# Reading a minibinder interface on a bacterial gamma-glutamylcyclotransferase

The binder covered a patch of bacterial gamma-glutamylcyclotransferase made of a charged helix, the nonpolar loop after it, and a neighboring loop bearing serines and aromatic rings.

Target sequence: MPAYYFAYGSNMNLELMKERCGSIWKVVGIGYVEGYELVFDGYSSFWSGAVANIVKNPKERVWGVVYEFSSEDEIRRCLDSYEGAPMVYDLQDLEVFIPEKGVKIPAKAYVRKELKERGKPSKKYLETLIKGAEENGLPKEWMAHLKKYFD

Starting 91-residue binder: NKEKEERRKLYLQHVKYRLEEFYPELSEEKVQIIIEKMKERIEEIVKEDTWEERKQVALRLMEEAKKEFPEKIAKVIQKLLQNLINMDQPT

Binder helix 1 lay along target R76 to V88, while helix 4 and the tail reached target S81, Y82 and S44 to W47. All structures and binding changes here came from computation, and none was checked by experiment.

Each design was built on, and compared with, the best one so far, called the reference. Swapped positions always belong to the binder.

## 1. Position 17

Swapping Y to L at position 17 was predicted to weaken binding greatly. The tyrosine had hydrogen-bonded to target D80 and rested against P86. Leucine offers neither hydroxyl nor ring, which may explain why no reliable binding arrangement emerged.

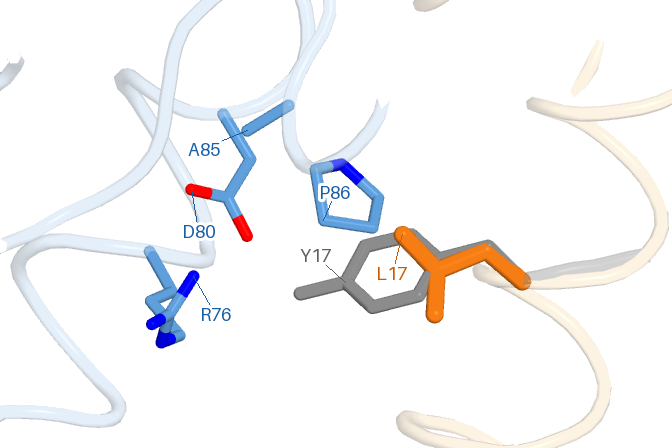
Y to L at position 17, overlaid on the earlier pose, with the old side chain gray, the new orange, and target R76, D80, A85 and P86 blue. Each close-up shows one of several predicted models, with close polar atoms joined by dashes; some don't hold up in repeat predictions, and the text doesn't count them.

## 2. Positions 22 and 86

Changing F to Q at position 22 and N to I at position 86 was expected to hurt badly. Binder F22 had lain against target R76 and R77, and binder N86 had hydrogen-bonded to target S81 and Y82. The variant's placement was uncertain, and either swap could have been responsible.

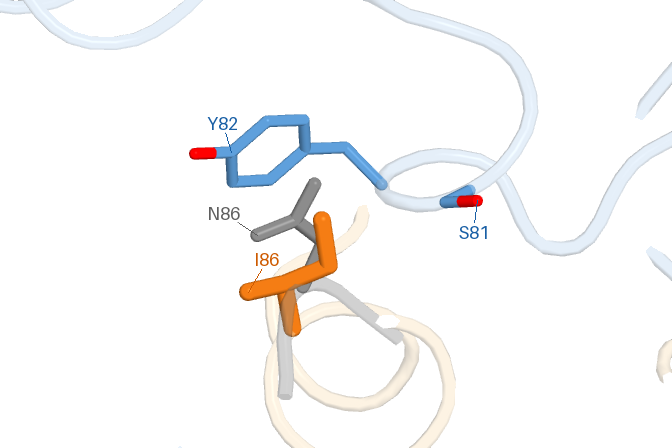
N to I at position 86, beside target S81 and Y82.

## 3. Position 87

With M to V at position 87, the modelled interface deteriorated. Valine still touched target S81, although binder F22 lost target R76. The local contacts offered no clear explanation.

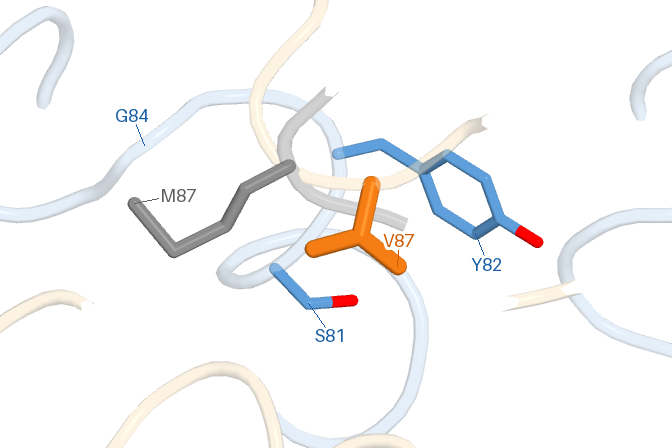
M to V at position 87, near target S81, Y82 and G84.

## 4. Position 22

Swapping F to H at position 22 was predicted to diminish binding. Histidine kept target R77 but lost R76, suggesting that the smaller, more polar ring covered these arginines less well.

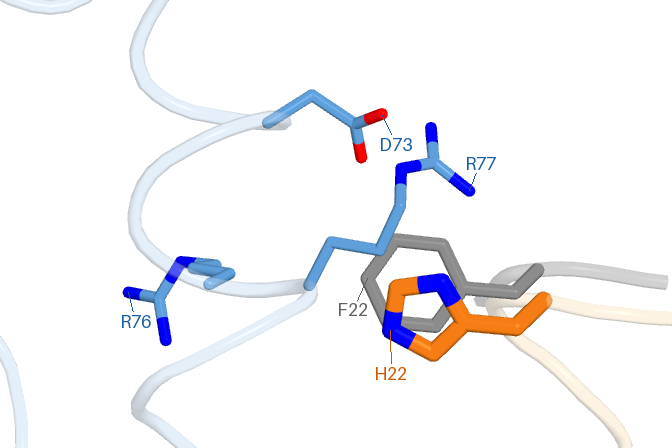
F to H at position 22, with target D73, R76 and R77.

## 5. Position 14

The swap of H to L at position 14 was expected to hurt. Histidine had touched target D80, S81 and M87 and hydrogen-bonded to the A85 backbone. Leucine reached only target G84 and M87, perhaps because a flat ring fitted better here.

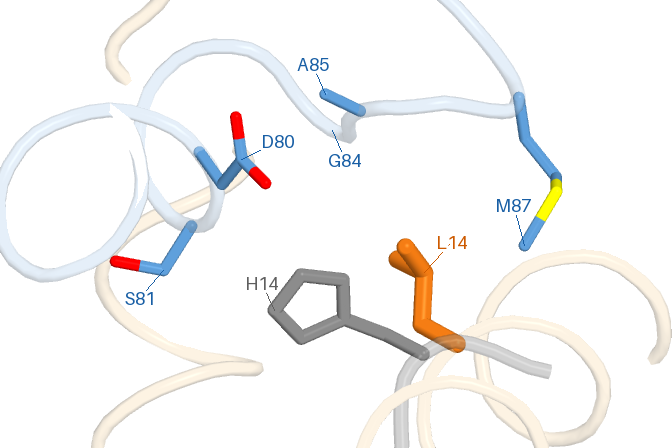
H to L at position 14, among target D80, S81, G84, A85 and M87.

## 6. Position 22

Changing F to I at position 22 was predicted to weaken binding. Isoleucine made no lasting contact with the target, so hydrophobicity alone seemed insufficient to engage its R76 and R77.

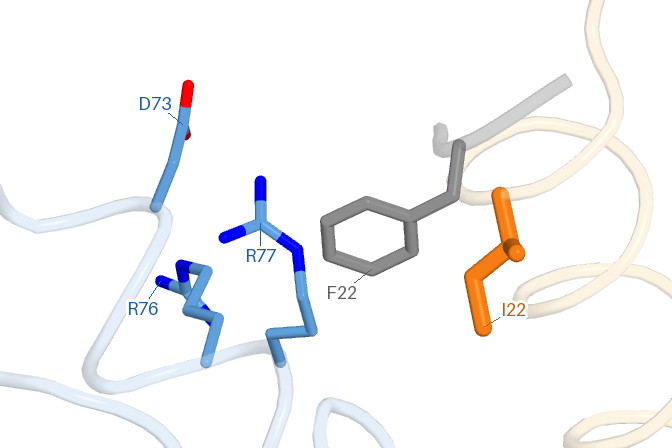
F to I at position 22, near target D73, R76 and R77.

## 7. Position 17

After Y to M at position 17, the modelled interface deteriorated sharply. As with leucine, the binder could not be placed reliably. Methionine is long and flexible, but presumably could not replace tyrosine's ring against target P86 or its hydrogen bond to D80.

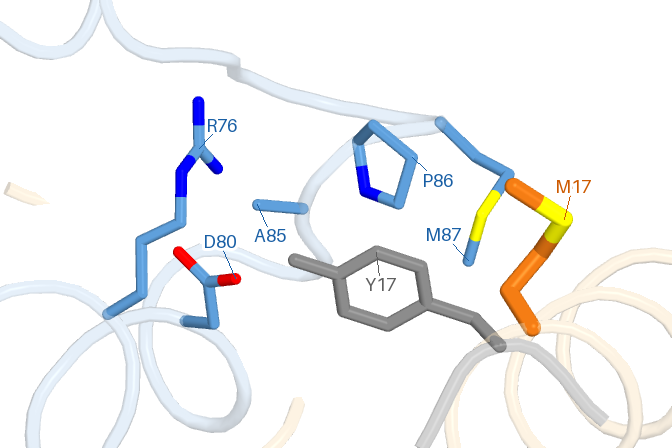
Y to M at position 17, with target R76, D80, A85, P86 and M87.

## 8. Position 21

Swapping E to R at position 21 was predicted to strengthen binding. Glutamate had made no persistent contact. Arginine formed a salt bridge with target D73, which apparently outweighed lying against the like-charged R76. Binder Y17 also gained a hydrogen bond to target R76. This design became the reference.

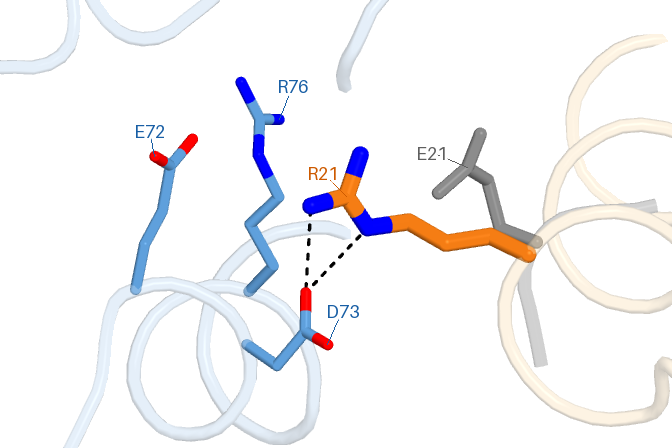
E to R at position 21, beside target E72, D73 and R76.

## 9. Positions 10 and 87

Together, L to F at position 10 and M to Y at position 87 were predicted to diminish binding severely. Binder L10 had nestled against target M87 and V88, whereas phenylalanine only grazed M87. The new tyrosine reached target G84 and V88 and formed a backbone hydrogen bond with S81. The larger rings may have crowded this loop, but their effects were not separated.

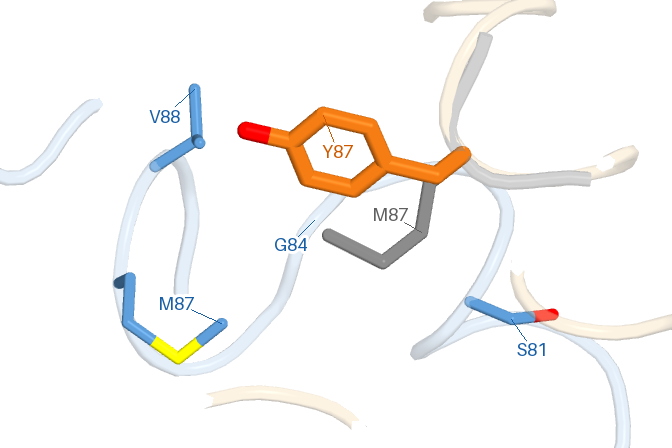
M to Y at position 87, with target S81, G84, M87 and V88.

## 10. Positions 14 and 51

Combining H to F at position 14 with W to H at position 51 was expected to help. Phenylalanine kept target D80, S81 and M87 while giving up the hydrogen bond to A85, so that bond appeared dispensable. Binder H51 touched target F46, which the tryptophan had not steadily done in the reference. Binder R18 and F22 also gained contacts along the target helix. Neither swap could be credited alone, and both entered the reference.

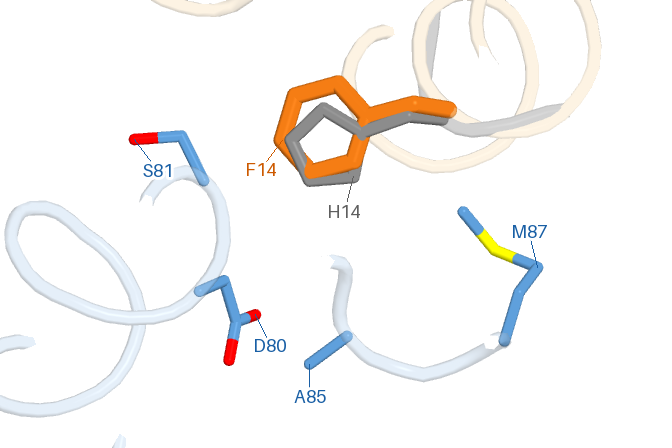
H to F at position 14, among target D80, S81, A85 and M87.

## 11. Position 90

With P to F at position 90, the modelled interface improved. Proline had sat by target S44, F46 and W47. Phenylalanine kept S44 and reached target E83, V88 and Y89, probably burying more surface. Its backbone, now carrying the NH that proline lacks, hydrogen-bonded with that of target Y82. The swap was carried forward.

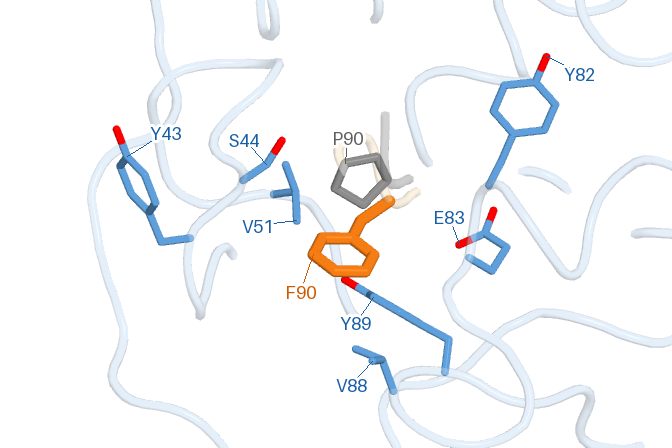
P to F at position 90, with target Y43, S44, V51, Y82, E83, V88 and Y89.

## 12. Positions 83 and 88

Changing N to S at position 83 and D to T at position 88 was predicted to weaken binding. The shorter serine scarcely reached target S81. Threonine kept a backbone hydrogen bond to target S44 but lost the one to F46, and binder T91 lost its hydrogen bond to target E83. Any of these losses might have contributed.

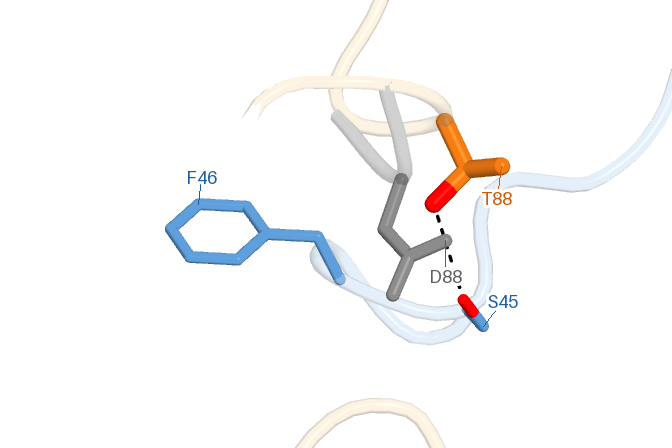
D to T at position 88, near target S45 and F46.

## 13. Position 51

Swapping H to Y at position 51 was predicted to leave binding about the same. Either ring rested against target F46, and the reference kept histidine.

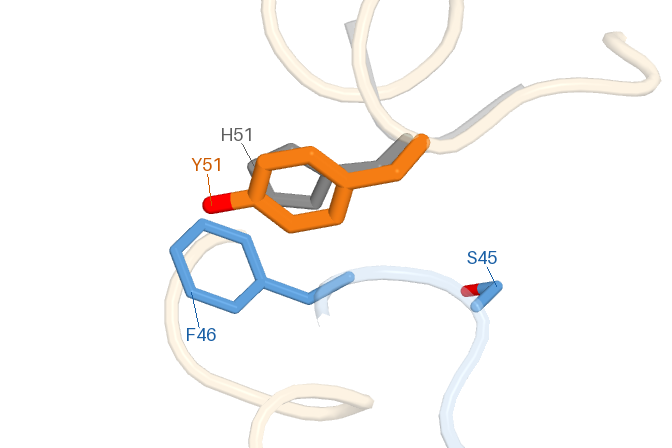
H to Y at position 51, beside target S45 and F46.

## 14. Position 22

The swap of F to Y at position 22 was expected to hurt. Tyrosine kept target R77 and hydrogen-bonded to its backbone, but lost D73 and R76. The new bond apparently did not repay the loss of phenylalanine's broader coverage.

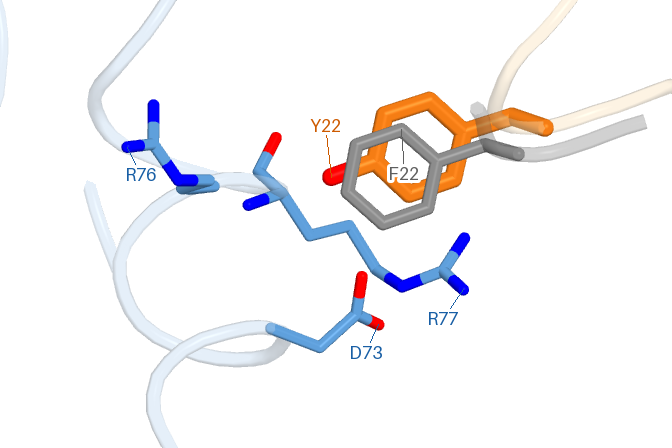
F to Y at position 22, with target D73, R76 and R77.

## 15. Positions 87 and 90

With M to S at position 87 and F to W at position 90, the modelled interface deteriorated greatly. Serine traded methionine's packing against target S81 for a backbone hydrogen bond, while tryptophan added target Y43 and V51. Meanwhile, binder F14 lost target D80, and binder R18 lost its hydrogen bonds to the target helix. Gains at the tail may have come at helix 1's expense.

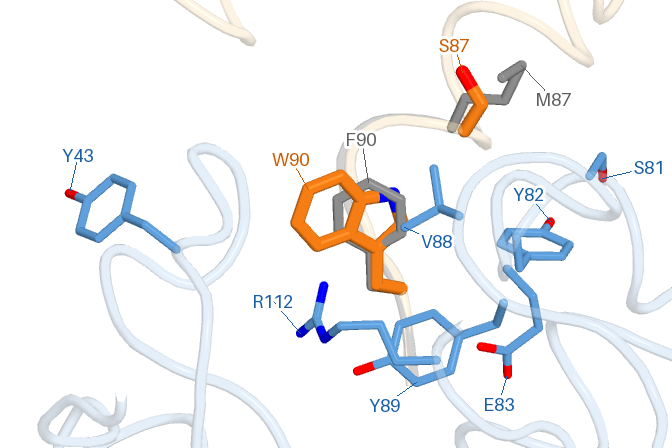
M to S at position 87 and F to W at position 90, with target Y43, S81, Y82, E83, V88, Y89 and R112.

## 16. Positions 14 and 51

Pairing F to S at position 14 with H to Y at position 51 was predicted to diminish binding. Serine lost target D80, S81 and A85 and only brushed M87, while tyrosine kept target F46. Since the tyrosine swap alone had made little difference, losing the ring at position 14 was the likely cause.

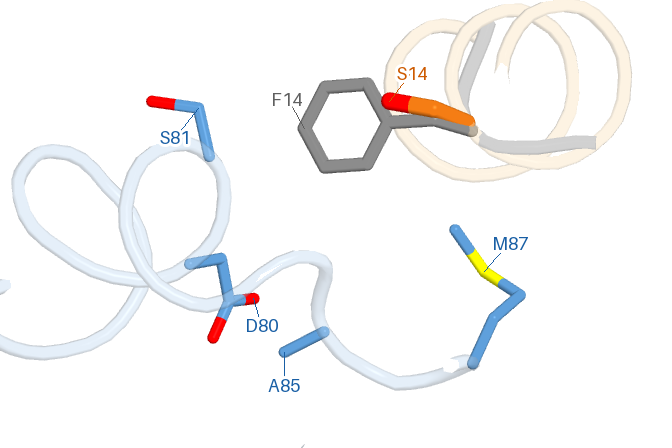
F to S at position 14, near target D80, S81, A85 and M87.

## 17. Positions 90 and 91

Swapping F to M at position 90 and T to Y at position 91 was predicted to boost binding. Methionine settled against target Y82. Tyrosine gave up threonine's hydrogen bonds to target E83 and Y125, but took over the former phenylalanine's contacts with target S44, E83, V88 and Y89 and added V51. The tail thus seemed to fill the same site from a different position. The pair joined the reference, with their individual contributions unresolved.

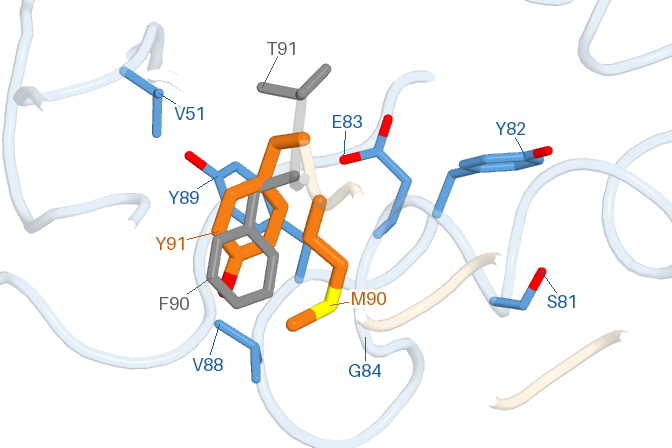
F to M at position 90 and T to Y at position 91, with target V51, S81, Y82, E83, G84, V88 and Y89.

## 18. Position 14

Changing F to V at position 14 was predicted to weaken binding drastically. Valine kept target M87 but lost D80 and S81, and binder Y17 and R18 lost contacts too. A short, branched side chain probably left this stretch of helix 1 poorly supported.

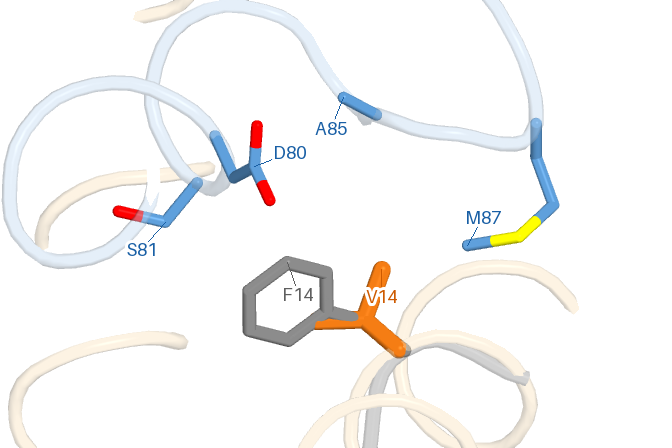
F to V at position 14, with target D80, S81, A85 and M87.

## The final design

Design 17 was the best overall, predicted to bind far better than the start, with a confidently modelled interface. Its new residues were F14, R21, H51, M90 and Y91.

Final binder sequence: NKEKEERRKLYLQFVKYRLERFYPELSEEKVQIIIEKMKERIEEIVKEDTHEERKQVALRLMEEAKKEFPEKIAKVIQKLLQNLINMDQMY

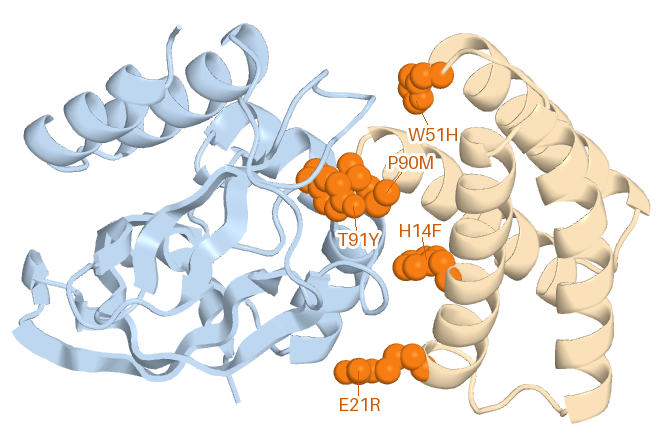
The final complex, with the target pale blue, the binder pale orange and side chains differing from the start as orange spheres.

## What this target wants

On binder helix 1, the predictions favored a ring at position 14 against target D80, S81 and M87, and tyrosine at 17 to bond with target D80 and cover P86. They also favored arginine at 21 opposite target D73, and phenylalanine at 22 across target R76 and R77.

At the tail, they favored an aromatic side chain in the site lined by target S44, E83, V88 and Y89, best supplied by binder Y91 alongside M90. Methionine was preferred at binder position 87, while 51 accepted histidine or tyrosine. Binder L10, N83, N86 and D88 looked worth keeping, although each was changed only in combination.

The predictions argued against small or aliphatic residues at 14, aliphatic residues at 17, and every replacement tried at 22. They also cautioned against pursuing a new local contact when the rest of the interface loosened in exchange.